Editing a nanobody against a LysR family regulator

The target is a regulatory helix-turn-helix protein of the LysR family from Cupriavidus.

Target sequence, possibly a single domain: MDQLAAMQIFTNIVDRGGCVRASEALGIPKSVIFRSIILLESQLGARLICRTTRNVRLTEEGAYYYGMCKRILSAIAEADLSEGQNQA

Starting nanobody, numbered sequentially rather than by an antibody scheme: QVQLQESGGGLVQAGGSLRLSCAGSGRISDNYFVAWFRQAPGKEREFVSSIRWSGDFTVYRDSVKGRFTIARDNAANAVYLQMNSLKPEDTAVYYCAAFHFSPTDDYWGQGTQVTVSS

Modelled complex:
Amino acid sequence: MDQLAAMQIFTNIVDRGGCVRASEALGIPKSVIFRSIILLESQLGARLICRTTRNVRLTEEGAYYYGMCKRILSAIAEADLSEGQNQA
Amino acid sequence: QVQLQESGGGLVQAGGSLRLSCAGSGRISDNYFVAWFRQAPGKEREFVSSIRWSGDFTVYRDSVKGRFTIARDNAANAVYLQMNSLKPEDTAVYYCAAFHFSPTDDYWGQGTQVTVSS
């Protein structure tokens, strides 16, 4: 799974308060969202979201990964704006 | 006032190795993480790898996982990117950046060129 896509999926789950809302926002089936998070946690070797609640709750590692993702995604977006400033 | 400087780039044949270093002129604290990005001409900037400054949380882009290793050197106030099994697709300018978890200015290096020839 592409790591950038995984970051976008994870941050949307957190920002929107759940996989259903992330699915709606991204246009990605809820089943793909769930599998993506399971795969991401396996690849990182860390649990990011607490499995025992219906509400989105982050583990300690999840909170750090979330903050990291937001800054990384922002840095990529800023680079694109710098190169393509002809977009109105 | 942190300034970052990358080093260790160069020309290498496919299958070879390079070790990039990202050294800070100011202190990098536990409230930061360091990330490597790369950009080839005409392409978008790509995330490569990151490490929490405390040293125990690392992230890798899928295409480099198993080939690249990011690590912190506490004594040198630096982060390294060990790049093994290099491919021509890894050719790019590599940048390091330091990000604070709280909103603040990000710090970027000037970049170091990595060129992998067939």
């Amino acid at each position: 799974m592409d790591q950038l896509a995984a970051m976008q999926i994870f941050t949307n789950i957190v920002d929107r308060g759940g996989c259903v809302r992330a699915s709606e926002a991204l246009g990605i089936p809820k089943s793909v969202i769930f599998r993506s998070i399971i795969l991401l946690e396996s690849q990182l070797g860390a649990r990011l979201i607490c499995r025992t609640t219906r509400n989105v709750r982050l583990t300690e590692e999840g909170a750090y990964y979330y903050g990291m993702c937001k800054r990384i995604l922002s840095a990529i977006a800023e680079a694109d704006l710098s190169e393509g400033q002809n977009q109105a | 006032q942190v300034q970052l400087q990358e080093s260790g780039g160069g020309l290498v044949q496919a299958g070879g190795s390079l070790r990039l270093s990202c050294a800070g002129s100011g202190r990098i604290s536990d409230n930061y993480f360091v990330a490597w990005f790369r950009q080839a001409p005409g392409k978008e900037r790509e995330f490569v790898s990151s490490i929490r400054w405390s040293g125990d949380f690392t992230v890798y882009r899928d295409s480099v996982k198993g080939r690249f290793t990011i690590a912190r050197d506490n004594a040198a106030n630096a982060v390294y990117l060990q790049m093994n099994s290099l491919k021509p697709e890894d050719t790019a300018v590599y940048y390091c950046a330091a990000f604070h978890f709280s909103p603040t200015d990000d710090y970027w290096g000037q970049g170091t060129q990595v060129t992998v020839s067939s």

All structures and binding effects here are computed, and only experiments could confirm them.

What happens when the starting binder takes F99K and D106T together? In its CDR3 loop, F99 rests against target R71 and A75, while D106 forms a salt bridge with R71.

Result: The pair is predicted to be very damaging, and no reliable binding pose emerges. Adding a positive charge and removing a negative one beside an arginine probably creates repulsion, though this candidate cannot separate the edits.

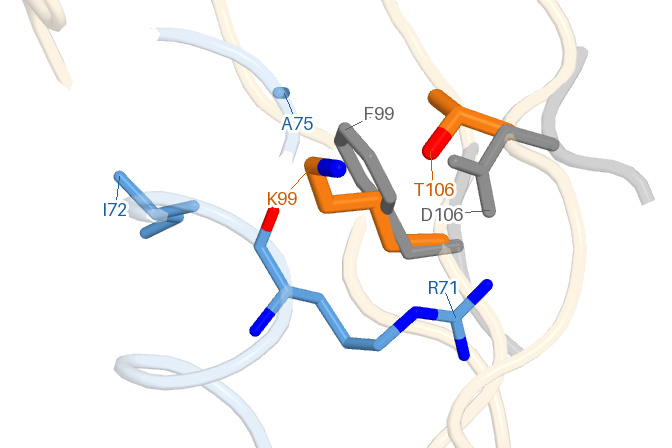
F99K and D106T overlaid on the earlier pose near target R71, I72 and A75, with old side chains gray, new ones orange and target residues blue. Only one of the repeated predictions is pictured each time, with dashes for its possible hydrogen bonds; some don't hold up in repeat predictions, and the text doesn't count them.

How does S50I fare? Binder S50, in CDR2, only grazes target M68 and I72.

Result: This candidate comes out behind in the prediction and cannot be placed confidently. Although the neighbours are hydrophobic, there may be too little room for isoleucine.

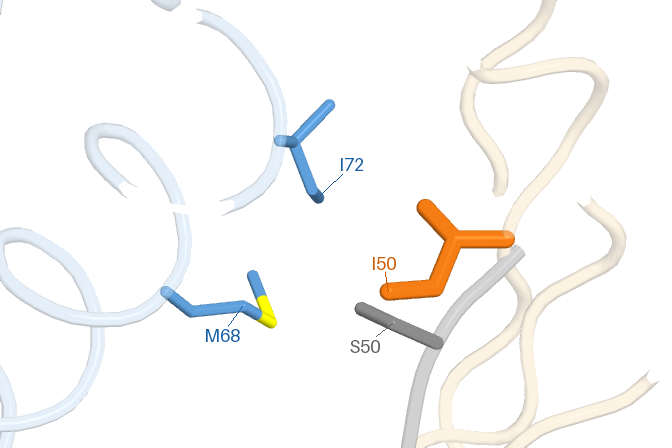
S50I beside target M68 and I72.

What do F33L and R52V do together? Binder F33, in CDR1, lies against target M68, R71 and I72, and R52, in CDR2, leans on target Y64.

Result: The candidate is far less likely to bind, by the model, and its placement is uncertain. Shorter side chains may leave this helix poorly covered, but neither edit can be blamed individually.

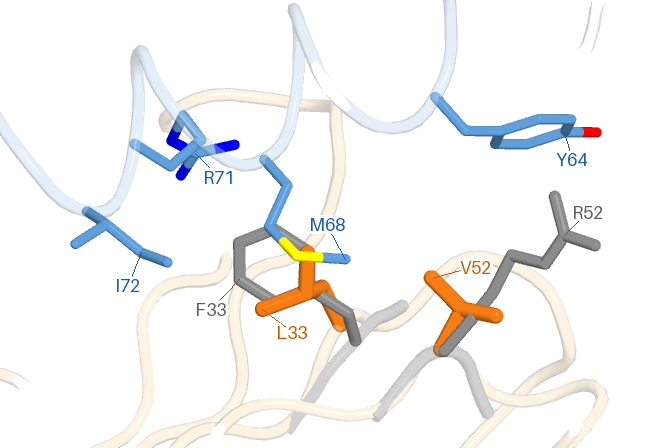
F33L and R52V overlaid on the earlier pose, with target Y64, M68, R71 and I72.

What about F33W? It enlarges the binder ring that meets target M68, R71 and I72.

Result: A weaker binder is expected, with no dependable pose. Aromatic character alone seems insufficient, and the site may be shaped closely around phenylalanine.

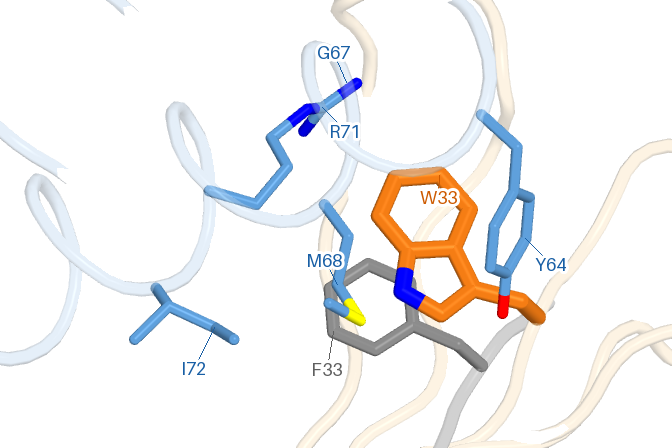
F33W among target Y64, G67, M68, R71 and I72.

How does D56G affect the design? Binder D56, in CDR2, makes no lasting contact with the target.

Result: The edit is predicted to be advantageous and enters the running best. G56 makes no lasting contact either, but binder Y32 now lies against target Y64 and G67 and hydrogen bonds to the Y64 backbone. Binder F101 leaves Y64, and the backbone of binder S102 loses its hydrogen bond to target R71. The effect appears indirect, perhaps because glycine eases the CDR2 turn.

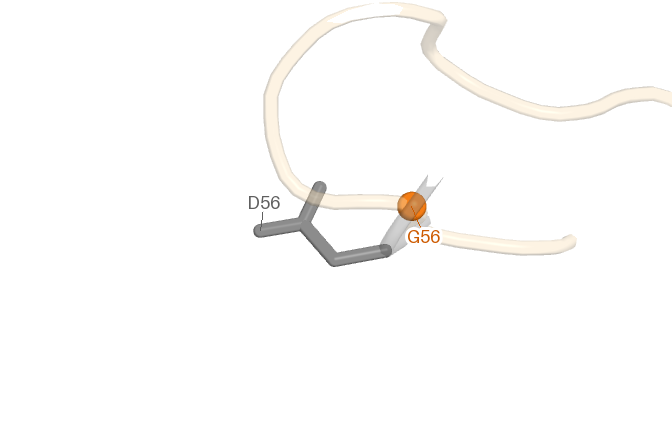
D56G, with no target residue close enough to draw.

With G56 in place, what does F99L do? Binder F99 now sits against target R71.

Result: The edit is predicted to be deleterious. L99 only brushes R71, and binder Y32 loses its contacts while F101 returns to target Y64. A flat ring probably covers the arginine side chain better than leucine can.

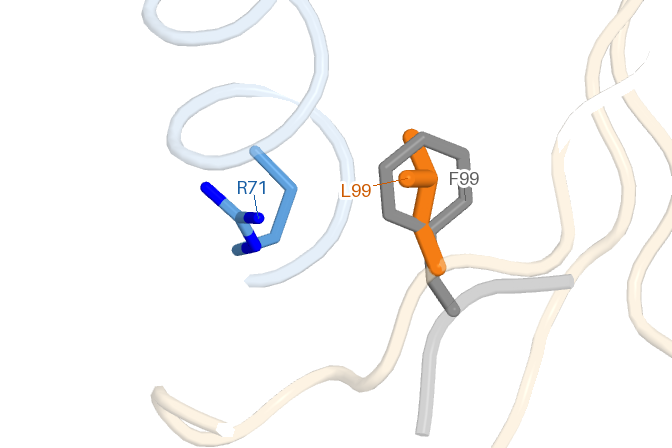
F99L next to target R71.

What follows from P103Q? Binder P103, in CDR3, rests on target R71.

Result: The prediction puts this candidate behind the running best. The Q103 backbone hydrogen bonds to R71, while binder Y32 again lets go and F101 regains target Y64. The new bond may not offset the loop's rearrangement, although the contacts leave the cause unclear.

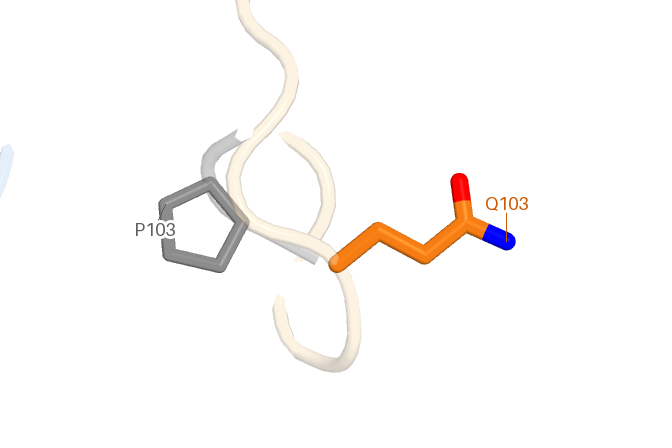
P103Q with the old binder overlaid on the new pose and no target residue near enough to draw.

How does F101L compare? In the running best, binder F101 in CDR3 has only a glancing contact with target R71.

Result: This candidate is expected to be a stronger binder, so F101L joins D56G in the running best. L101 settles against target Y64, and binder Y32 gives up its contacts with Y64 and G67. Leucine may fit beside the tyrosine more easily than phenylalanine, and the Y32 contacts appear dispensable.

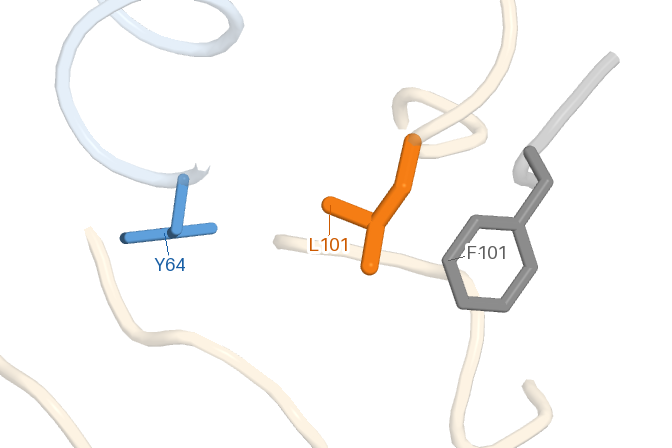
F101L beside target Y64.

What does the isomer swap L101I do? Binder L101 currently touches target Y64.

Result: It is predicted to be highly damaging. I101 reaches target Y64 and G67, the binder's Y32 backbone bonds to Y64, and its F57 gains target Y65. However, binder F33 loses Y64, and binder D62 loses its hydrogen bond to the target D2 backbone. Branching next to the backbone may reshape the loop and shift the whole binder.

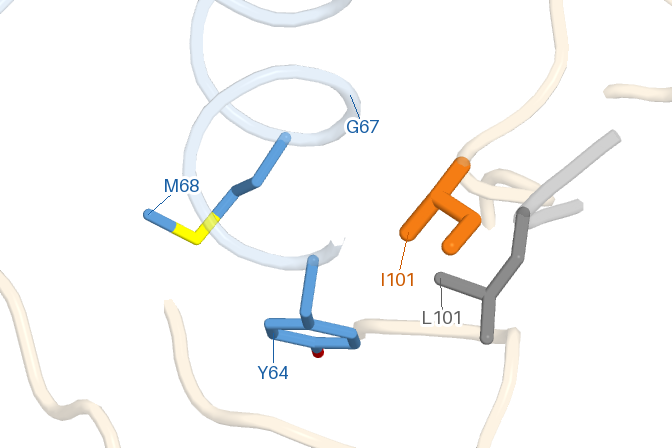
L101I with target Y64, G67 and M68.

What is the effect of V59H? Binder V59, in CDR2, nestles among target Q3, Y65 and M68.

Result: By the model, binding becomes much less likely. H59 keeps Y65 and M68 but loses Q3. Binder F57 comes away from target L44 and Y64, and binder D62 loses its bond to target D2. The larger, more polar ring probably fits this mostly hydrophobic patch poorly.

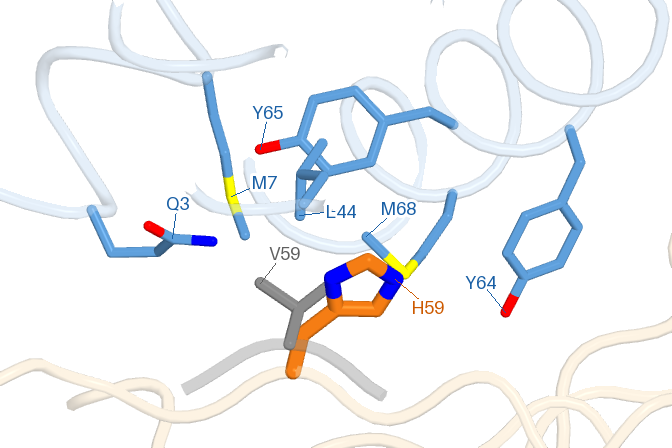
V59H among target Q3, M7, L44, Y64, Y65 and M68.

How does F33Y, which adds a hydroxyl, perform? Binder F33 now contacts target Y64, M68, R71 and I72.

Result: The candidate falls far behind in the prediction and has no trustworthy pose. The hydroxyl may lack space or a polar partner, consistent with a site that also disfavors tryptophan.

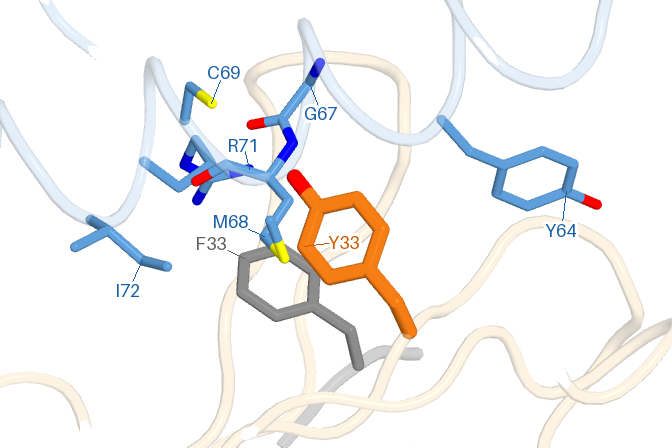
F33Y surrounded by target Y64, G67, M68, C69, R71 and I72.

What does F99K do as a single edit? Binder F99 lies against target R71, and this time binder D106 is retained.

Result: Lysine alone is predicted to be strongly deleterious, leaving no reliable pose. Like leucine it removes the ring, and its positive charge beside R71 plausibly explains the larger penalty.

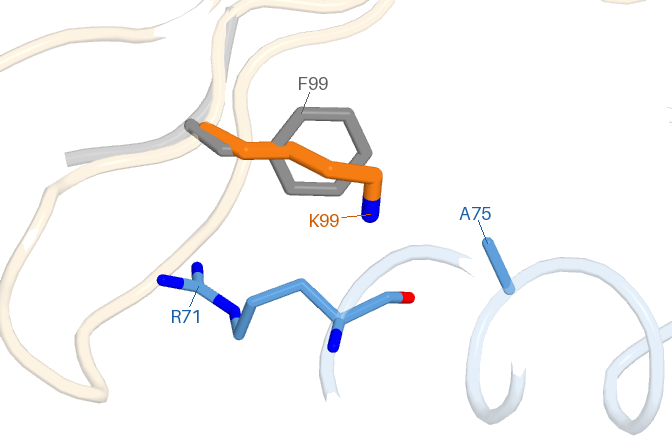
F99K overlaid on the earlier pose near target R71 and A75.

What happens with F57G? Binder F57, in CDR2, spans target L44 and Y64.

Result: A much weaker binder is expected. G57 has no steady contact, although binder F99 gains target A75. The ring likely supplies hydrophobic packing across two target helices, which glycine cannot replace.

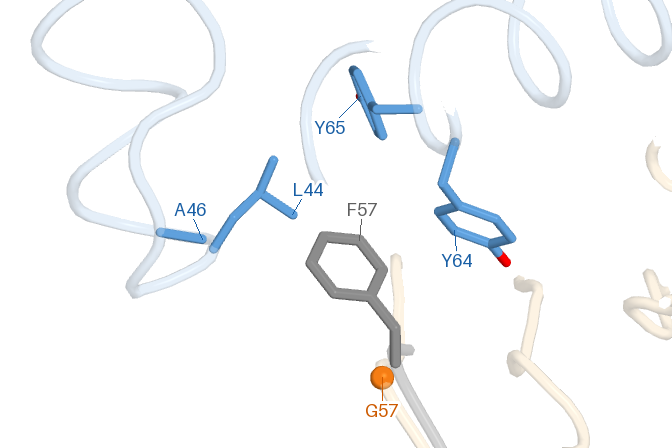
F57G with target L44, A46, Y64 and Y65.

How do S50E and R52P fare together? Binder S50 lightly touches target M68 and I72, and binder R52 lies along target Y64.

Result: The pair is predicted to be severely damaging, and the binder finds no convincing placement. Glutamate may bury a charge against hydrophobic residues, and proline may distort CDR2, but their separate effects are unknown.

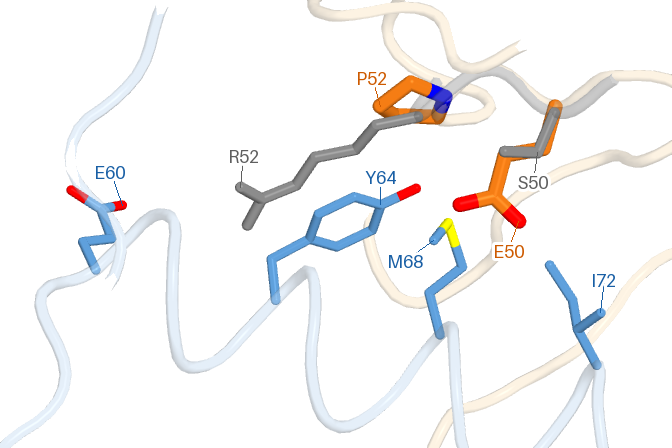
S50E and R52P overlaid on the earlier pose, with target E60, Y64, M68 and I72.

What comes of P103N with D106T? Binder P103 now just skims target R71, with which binder D106 forms a salt bridge.

Result: This candidate comes out ahead in the prediction, and both edits enter the running best. The N103 backbone hydrogen bonds to R71, and T106 replaces the salt bridge with a hydrogen bond. Binder V59 gains target L44, binder F99 gains target A75, and binder K65 bonds to the target Q43 backbone. CDR3 may wrap the arginine more comfortably, though neither edit can take the credit alone.

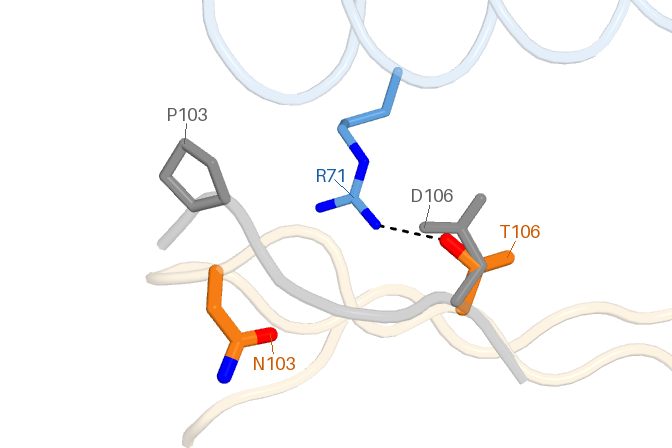
P103N and D106T around target R71.

How does I51S affect this design? Binder I51, in CDR2, makes only faint contact with target Y64.

Result: The model makes this candidate far less likely to bind. S51 still grazes Y64 and binder F57 gains target Y65, but binder V59 and K65 lose their links to target L44 and Q43. Direct contact does not explain the drop, so isoleucine may instead support CDR2 from within.

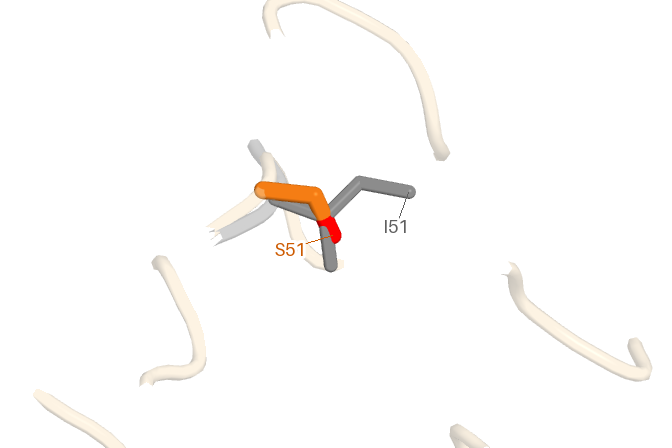
I51S, with no target residue within drawing distance.

What do L101Q and D105S do together? Binder L101 rests on target Y64, and the backbone of binder D105 hydrogen bonds to target R71.

Result: The pair is predicted to be about neutral, and the running best is unchanged. Q101 still lies against Y64, and S105 keeps the backbone bond, which needs no particular side chain. Glutamine, like leucine, is unbranched next to the backbone, which may help it fit.

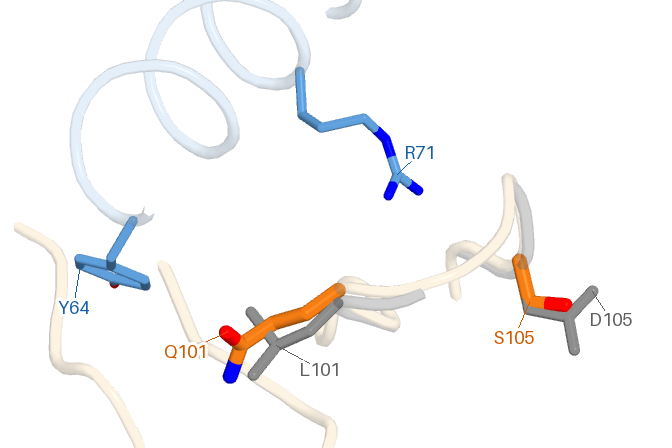
L101Q and D105S with target Y64 and R71.

The best design overall carries D56G, F101L, P103N and D106T. It has a confidently modelled interface and is expected to be a much stronger binder than the starting nanobody.

Its sequence: QVQLQESGGGLVQAGGSLRLSCAGSGRISDNYFVAWFRQAPGKEREFVSSIRWSGGFTVYRDSVKGRFTIARDNAANAVYLQMNSLKPEDTAVYYCAAFHLSNTDTYWGQGTQVTVSS

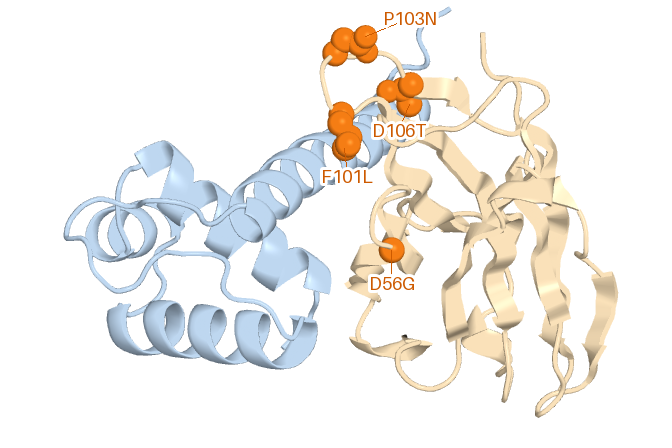
The whole final complex, with the target pale blue, the binder pale orange and side chains that differ from the start as orange spheres.

The predictions favor a binder that covers the target's helical face at Y64, M68, R71, I72 and A75 with closely fitting, largely hydrophobic side chains. On the binder, that means phenylalanine at 33 and 99, with F57 and a compact V59 extending the patch toward target L44. Framework residues F37, F47 and W108 add packing, though no edit tests them.

Around target R71, the predictions favor hydrogen bonds from the binder's CDR3 backbone and T106, and the salt bridge is dispensable when N103 and T106 come together. Binder position 101 does well with leucine against target Y64, and it tolerates glutamine alongside D105S. In CDR2, the favored combination is a small S50, isoleucine at 51 and glycine at 56, even though they make little or no contact.

The binder changes to avoid, by these predictions, are a larger or hydroxylated ring at 33, added bulk at 50, serine at 51, histidine at 59, isoleucine at 101, glutamine alone at 103, loss of the ring at 57 or 99, and a positive charge at 99 beside target R71.